Substitutions in a minibinder against ketosteroid isomerase

The target is ketosteroid isomerase from Actinomycetes.

Target sequence: MTARTTPTVRGTAHTGGRRTSAGCAAVGERTIHGVTHREFTKLPELYAEDAVVEHPFAPVGSPERLLRGRDELREHFSRVLTRGLDMRAEDLLVHETADPEVIIAEFNYRGRVAATAEPIEIACVFVIRLRDGRIVSSRDHAHRAASPPGSC

Starting binder sequence: MKKAEAYLVILIILAKSFLYGFDPSKDEKSKKILKKQLEKGIKYQGNKEQFEIAKEIFKDNGVDLDEILKSD

Computed backbone of the complex, before any changes:
Amino acid sequence: MTARTTPTVRGTAHTGGRRTSAGCAAVGERTIHGVTHREFTKLPELYAEDAVVEHPFAPVGSPERLLRGRDELREHFSRVLTRGLDMRAEDLLVHETADPEVIIAEFNYRGRVAATAEPIEIACVFVIRLRDGRIVSSRDHAHRAASPPGSC
Amino acid sequence: MKKAEAYLVILIILAKSFLYGFDPSKDEKSKKILKKQLEKGIKYQGNKEQFEIAKEIFKDNGVDLDEILKSD
Repeated sequence: MTARTTPTVRGTAHTGGRRTSAGCAAVGERTIHGVTHREFTKLPELYAEDAVVEHPFAPVGSPERLLRGRDELREHFSRVLTRGLDMRAEDLLVHETADPEVIIAEFNYRGRVAATAEPIEIACVFVIRLRDGRIVSSRDHAHRAASPPGSC
Repeated sequence: MKKAEAYLVILIILAKSFLYGFDPSKDEKSKKILKKQLEKGIKYQGNKEQFEIAKEIFKDNGVDLDEILKSD
């Protein structure tokens, strides 16, 4: 019996990582309202129907480590929307390679976690194969630089 | 690979910023980056269909790329 019945005091702010309260709702609400329309249904159309997208630095076993086809991409984009990140892409560089189908894109996502305002930076190197104007494969190397270790 | 495809990739990366809660047209630095990549992509005139899809994605998120191209 592990119920905590004695301390039911309501605070105005709640910062517990495992227990969330209404204290973070205002920050999350601003982030949601700061992006008026998050329409992403056409993003998969920029990929080939059978495109393969990998995130080689994603944890083993995570769904985004390997995505096959537009339906899985659509699900992935939907999950990204729930992460509560407020970031922009910066420092874009695109490199051609000796293979005329392959390019390498470097850029950084910089911003913050909307709920905590914690600064976040993700360094990205995408190795992309294009055919007939669509992405047929992409390896999206994304590394969250200089972030504190997770406490969970 | 054609240069237009490289610039299309840049537009795709910027369009994905909407997934992260960021509208690149609302920040002057990001807006300048977006405009520069559009100008490069249009100049090379490849992958016209894919550029139109990208414009639709931005329009669906409240951003008119034709207006970005006209801005200073």

All structures and changes in binding described here are computed, and none has been measured.

The first candidate carries Leu19→Pro and Gln50→Glu, and computed binding goes down sharply. Binder Leu19, in the first helix, rests among target Phe40, Leu43, Phe77, Val80 and Leu81, while Gln50, in the third helix, touches target Gly133. The candidate has no dependable pose. Proline lacks the amide hydrogen that a helix needs and could disturb this hydrophobic contact, though the new charge may also contribute. The starting design is kept.

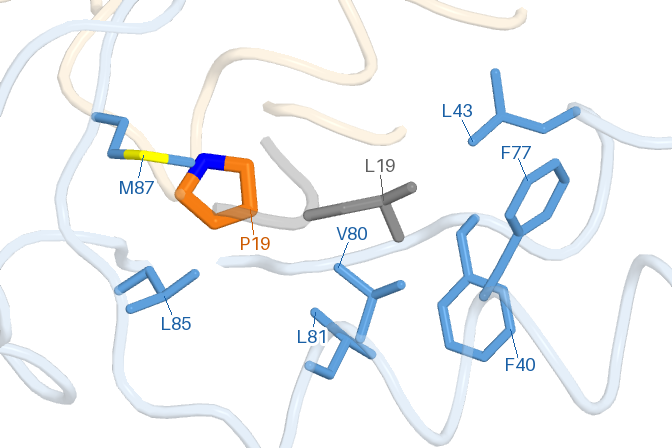
Leu19→Pro on the earlier pose near target Phe40, Phe77 and Leu81, with the old side chain gray, the new one orange and target residues blue. Dashes in these pictures mark polar contacts in a single prediction; the text counts only contacts that most of the models share.

With Met1→Val and Ile53→His, predicted binding is essentially unchanged. At the binder's tip, valine keeps methionine's contact with target Ile103 and meets Glu96, but loses the backbone hydrogen bond to Pro100. In the third helix, His53 still covers target Leu46 and also reaches Glu45. Both positions seem to allow some variation, but neither substitution is adopted.

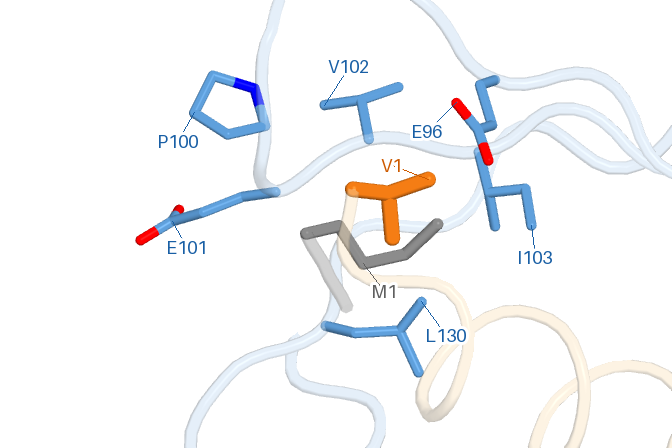
Met1→Val beside target Glu96, Pro100 and Ile103.

Phe22→His together with Gly46→Glu is predicted to boost binding greatly. Both lie in binder loops. Phe22 leans against target Arg88, and the smaller, more polar histidine touches Met87 as well. Binder position 46 has no lasting contact with the target before or after. So modest a change in contacts does not explain so large a gain, and neither substitution can be credited alone. This becomes the best design so far.

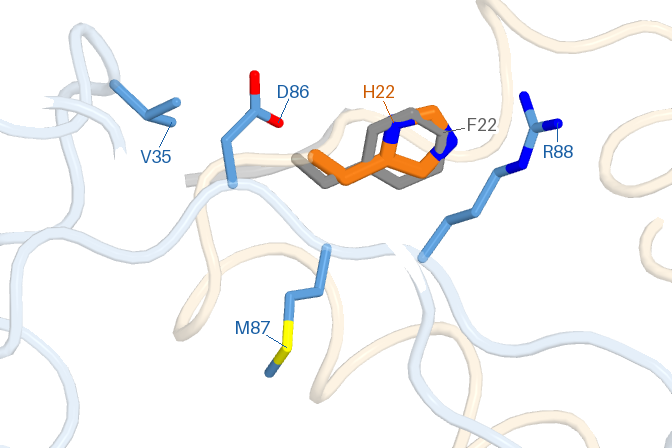
Phe22→His near target Met87 and Arg88.

Next come Met1→Lys and Ile53→Gly, which are predicted to destabilize the complex severely. Binder Met1 only grazes target Glu96 and Pro100, whereas Ile53 lies against Glu45 and Leu46. The new contacts cannot be placed reliably. Glycine is the likelier culprit because, unlike the histidine tried earlier, it leaves nothing to cover target Leu46 and favors a helix poorly. The pair is dropped.

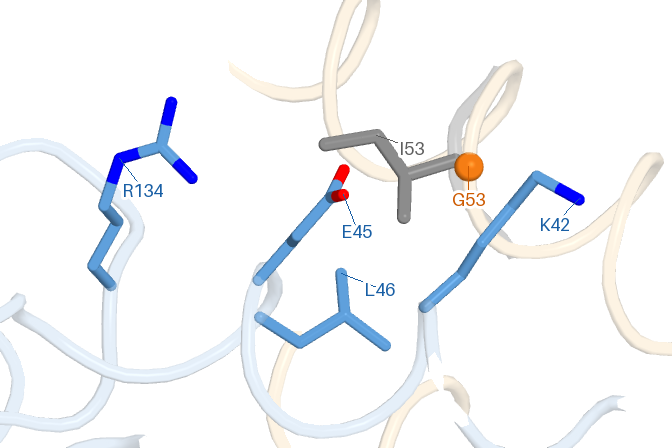
Ile53→Gly on the earlier pose, with target Lys42, Glu45 and Leu46.

For Val9→Leu with Ile57→Trp, computed binding falls steeply. Binder Val9 fits against target Ile103, Ile128 and Leu130, and Ile57 against Lys42, Leu43 and Leu46. Both replacements are hydrophobic but larger, and no convincing pose emerges. One or both sites may lack room for the extra bulk, so the smaller residues stay.

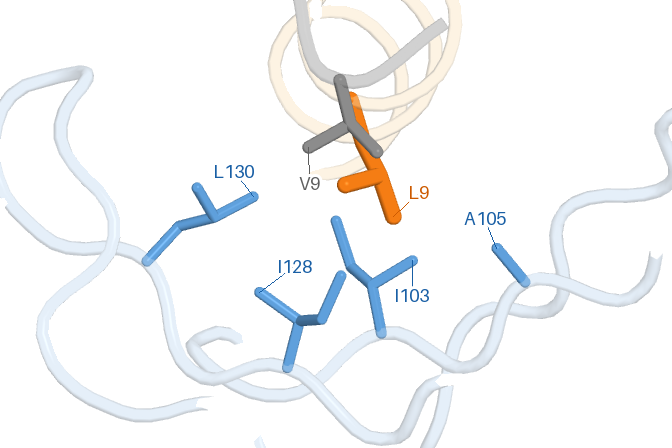
Val9→Leu among target Ile103, Ile128 and Leu130.

Lys2→Ser and Glu5→Asn, at the start of the first helix, are predicted to stabilize the complex. Lys2 has no steady partner, but serine hydrogen-bonds to target Glu96 and touches Pro100. Asn5 retains glutamate's contact with target Leu130, adds Ile103 and hydrogen-bonds to the backbone of Pro100. Binder Lys3 also gains a salt bridge to target Glu96. Short polar side chains appear to seat this end of the helix well, and both enter the best design so far.

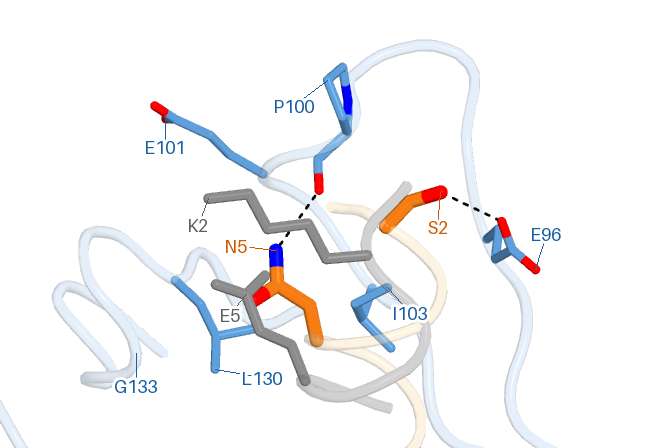
Glu5→Asn and Lys2→Ser near target Glu96, Pro100, Ile103 and Leu130.

A candidate with Leu8→Gln and Ile13→Ser is predicted to diminish binding greatly. On the first helix, Leu8 touches target Leu130 and Gly133, and Ile13 meets Phe107. The modelled pose becomes uncertain, plausibly because polar groups are costly to bury against these nonpolar surfaces. Neither substitution is retained.

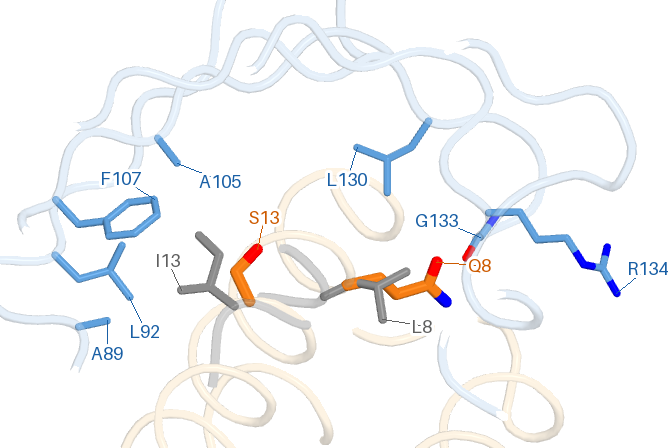
Leu8→Gln and Ile13→Ser on the earlier pose, with target Phe107, Leu130 and Gly133.

When Lys3→Arg is paired with Asp27→Asn, computed binding drops a long way. Binder Lys3 forms the salt bridge to target Glu96, while Asp27, in a loop, only brushes Arg88. Arginine preserves the positive charge, and asparagine removes a negative one while keeping a similar shape. No trustworthy pose results, and the old contacts do not explain why such mild changes cost so much. Both are discarded.

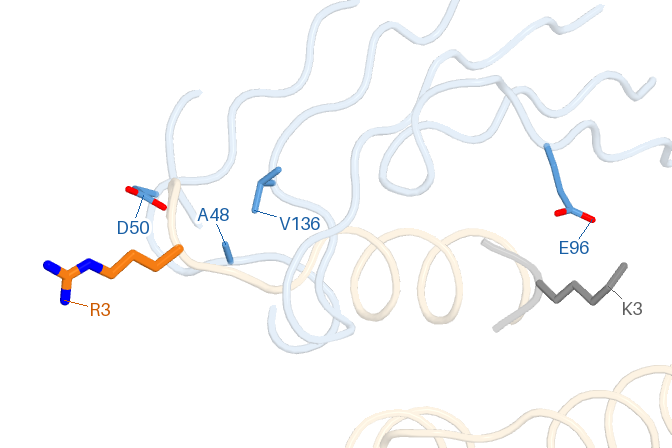
Lys3→Arg on the earlier pose, near target Glu96.

Ala6→Tyr and Ile57→Lys are predicted to destabilize the complex strongly. Binder Ala6 makes only light contact with target Val94 and Ile103, and Ile57 sits against Lys42, Leu43 and Leu46. With the pose unresolved, the cause is a matter of inference: a rigid ring may fit badly at position 6, or lysine may be unwelcome beside the target's leucines and its positive Lys42. The pair is set aside.

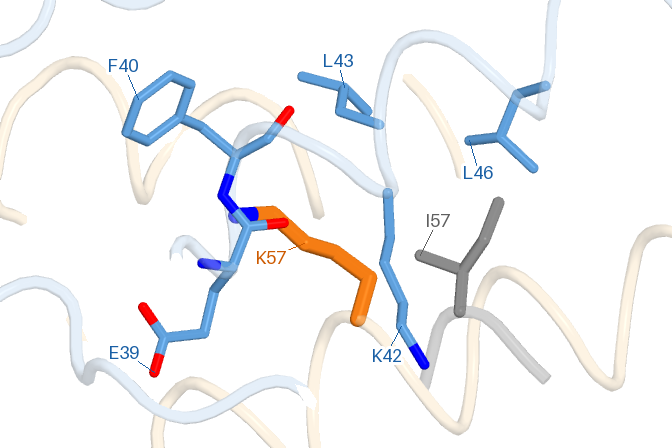
Ile57→Lys beside target Lys42, Leu43 and Leu46.

Computed binding goes down heavily with Lys3→Asp and Ile13→Arg, and no reliable pose is found. Aspartate puts a negative charge where binder Lys3 pairs with the negative target Glu96. Arginine brings a large charged group to the spot where Ile13 touches target Phe107. Either could be responsible, and Lys3 and Ile13 remain.

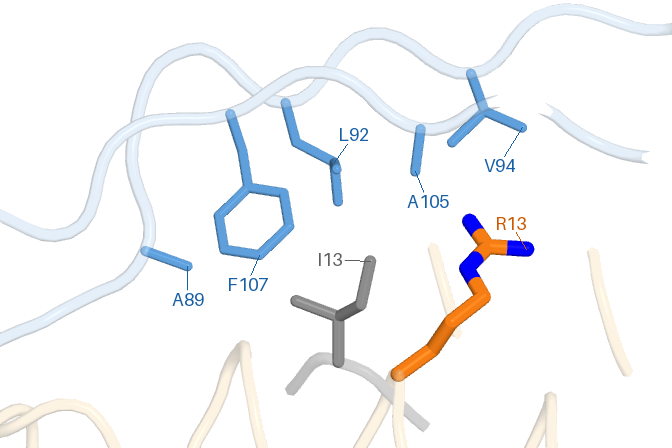
Ile13→Arg on the earlier pose, near target Leu92, Val94 and Phe107.

The combination of Phe18→Leu and Tyr20→Leu, late in the first helix, is predicted to weaken binding substantially. Phe18 rests against target Arg38, but Leu18 holds no steady contact. Leu20 preserves tyrosine's contacts with target Val80, Leu85, Met87 and Tyr109, along with the backbone hydrogen bonds to Asp86 and Met87. This points tentatively to the lost ring at position 18. A new salt bridge from binder Lys16 to target Asp140 does not compensate, and the candidate is not kept.

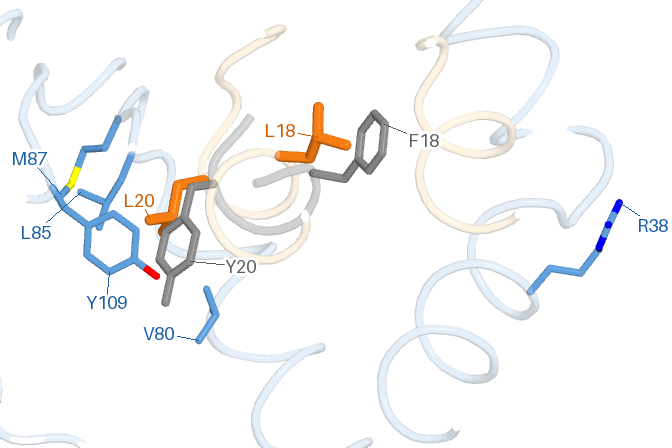
Tyr20→Leu and Phe18→Leu with target Arg38, Leu85, Met87 and Tyr109.

Asn5→Tyr with Gln50→Leu is predicted to diminish binding sharply. Tyr5 touches target Glu101, Ile103 and Leu130 but gives up asparagine's hydrogen bond to Pro100. Leu50 lies against target Leu46, Gly133 and Arg134 but cannot make glutamine's hydrogen bonds to the backbone of Leu46 and Gly133. Binder Lys3 also loses its salt bridge, and Leu8 and Val9 lose some packing. Added hydrophobic surface seems a poor trade for these polar links, so Asn5 and Gln50 stay.

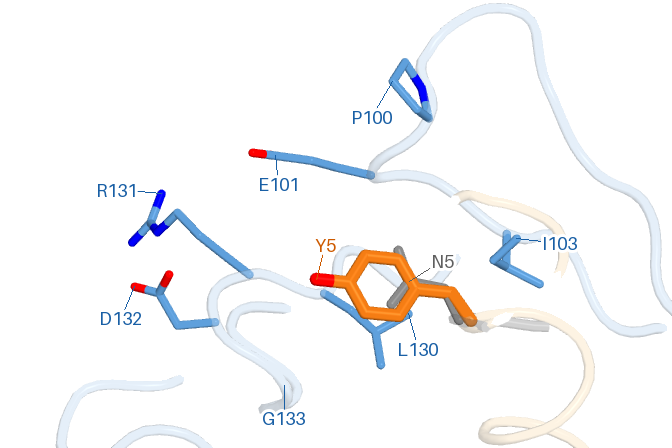
Asn5→Tyr among target Pro100, Glu101, Ile103 and Leu130.

With Tyr20→Phe and Asp60→Leu, the predicted complex is far less stable and its pose is in doubt. Phenylalanine removes only the hydroxyl from binder Tyr20, which lies against target Val80, Leu85, Met87 and Tyr109. In the third helix, leucine removes the charge that lets Asp60 form a salt bridge with target Lys42, beside Glu39. That looks the more disruptive change, although it is not tested alone. Neither is carried forward.

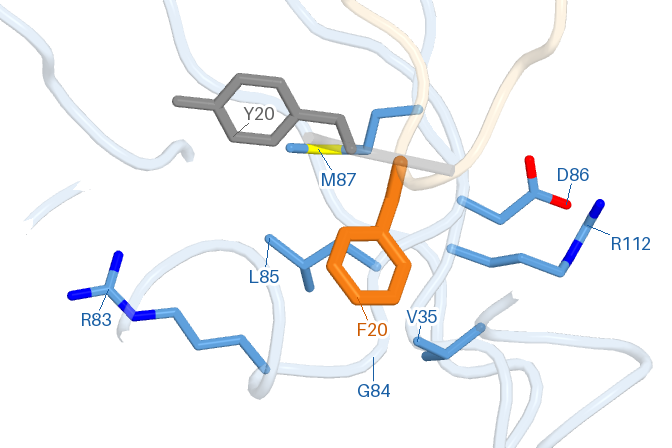
Tyr20→Phe on the earlier pose, near target Leu85, Asp86 and Met87.

Computed binding goes up with Ala6→Lys and Tyr20→Met. Where alanine hardly reaches the target, lysine extends along Val94 and the oppositely charged Glu96. Met20 keeps target Leu85, Met87 and Tyr109 and the backbone hydrogen bond to Met87, though it lets go of Val80 and Asp86. Elsewhere, binder Ile13 meets target Leu92, Lys16 forms a salt bridge with Asp140, and Ser17 hydrogen-bonds to the backbone of Ala89. Flexible side chains may let the helix settle better, and position 20 evidently can do without a ring. This is now the best design so far.

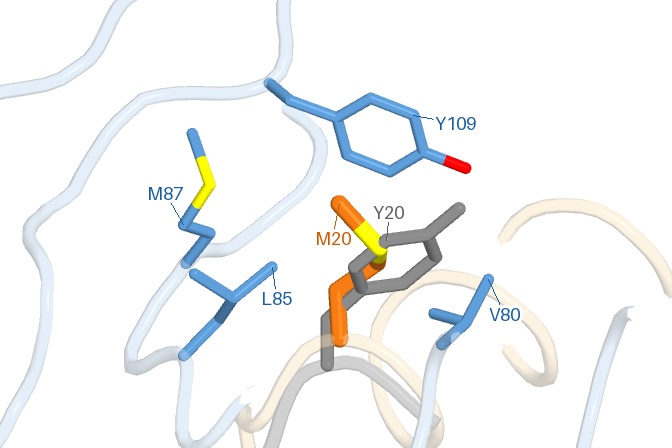
Tyr20→Met among target Val80, Leu85, Met87 and Tyr109.

Phe18→Ala and Ser30→Gln are predicted to diminish binding. Binder Phe18 contacts target Phe40 and hydrogen-bonds through its backbone to Arg38, whereas alanine only skims Arg38. In the second helix, Ser30 hydrogen-bonds to target Arg88, but glutamine merely grazes Arg88 and Ala89. Both sites lose contact despite small gains elsewhere, and the result again fits a preference for the ring at position 18. The pair is rejected.

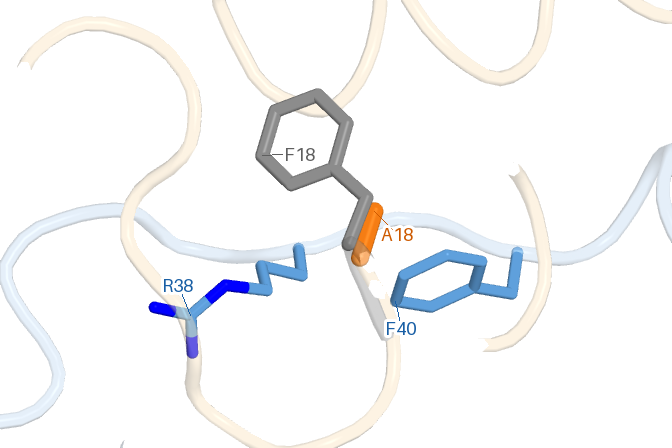
Phe18→Ala beside target Arg38 and Phe40.

Leu19→Met and Asp72→Asn leave computed binding about level. Met19 keeps leucine's contacts with target Phe40, Phe77 and Leu81 and exchanges Val80 for Leu43, while binder Met20 loses touch with target Leu85. Position 72, at the binder's end, has no steady contact in either form. The pocket around position 19 appears to accept another hydrophobic side chain of similar size, but the best design so far stands.

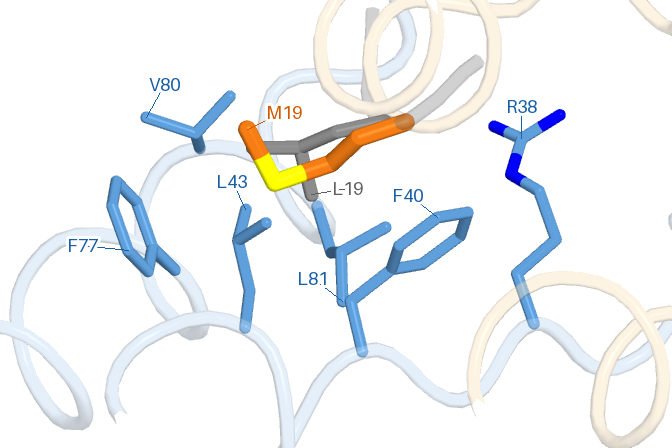
Leu19→Met among target Phe40, Leu43, Phe77, Val80 and Leu81.

For Lys16→Thr with Gln50→Ser, there is little predicted change in binding. Binder Lys16 hydrogen-bonds to target Tyr47, touches Phe77 and pairs with Asp140, while threonine only brushes Leu43 and Tyr109. Ser50 trades glutamine's packing against target Leu46 and Gly133 for hydrogen bonds to Arg134 and the Gly133 backbone. The effects may cancel, or the charged contact may be worth less than it looks. Neither substitution is taken up.

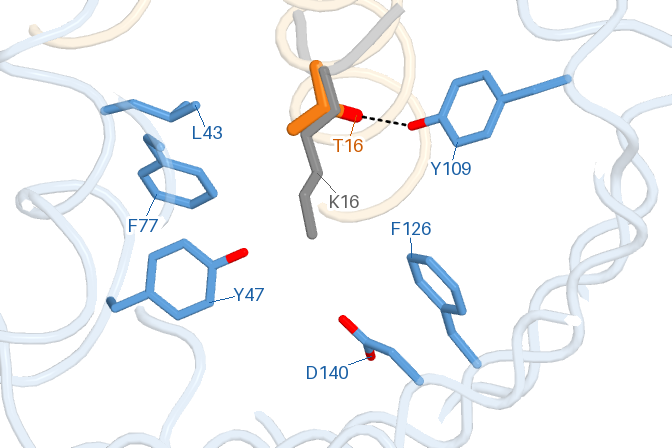
Lys16→Thr near target Tyr47, Phe77, Tyr109 and Asp140.

The best design overall carries Lys2→Ser, Glu5→Asn, Ala6→Lys, Tyr20→Met, Phe22→His and Gly46→Glu. It is predicted to bind far better than the starting design, with a confidently modelled interface.

Final binder sequence: MSKANKYLVILIILAKSFLMGHDPSKDEKSKKILKKQLEKGIKYQENKEQFEIAKEIFKDNGVDLDEILKSD

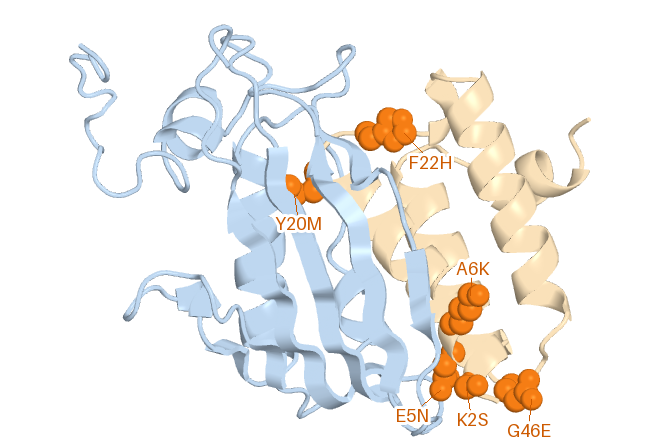
The whole final complex, with the target pale blue, the binder pale orange and side chains that differ from the start as orange spheres.

The predictions favor a first helix with a closely fitted hydrophobic face. Binder Val9, Ile10 and Ile13 cover the target surface formed by Leu92, Val94, Ile103, Phe107, Ile128 and Leu130, while Leu8 and Ile12 reach Gly133, Leu46 and Ile135. Further along, the favored choices are phenylalanine at binder position 18 beside target Phe40, leucine or methionine at 19 against Phe77 and Leu81, and methionine at 20 against Met87 and Tyr109. On the third helix, Ile53 and Ile57 cover target Leu46 and its neighbors.

Around this core, the predictions favor well-placed polar groups: binder Ser2, Lys3 and Lys6 near target Glu96, Asn5 at the Pro100 backbone, His22, Asp27 and Ser30 around Arg88, glutamine or serine at position 50 near Gly133, and Asp60 opposite Lys42. They disfavor proline or glycine at helical contact sites, extra bulk at binder positions 9 and 57, polar or charged residues at 8, 13 and 57, and hydrophobic replacements for the polar links. Because the substitutions come in pairs, each preference at a single position remains an inference.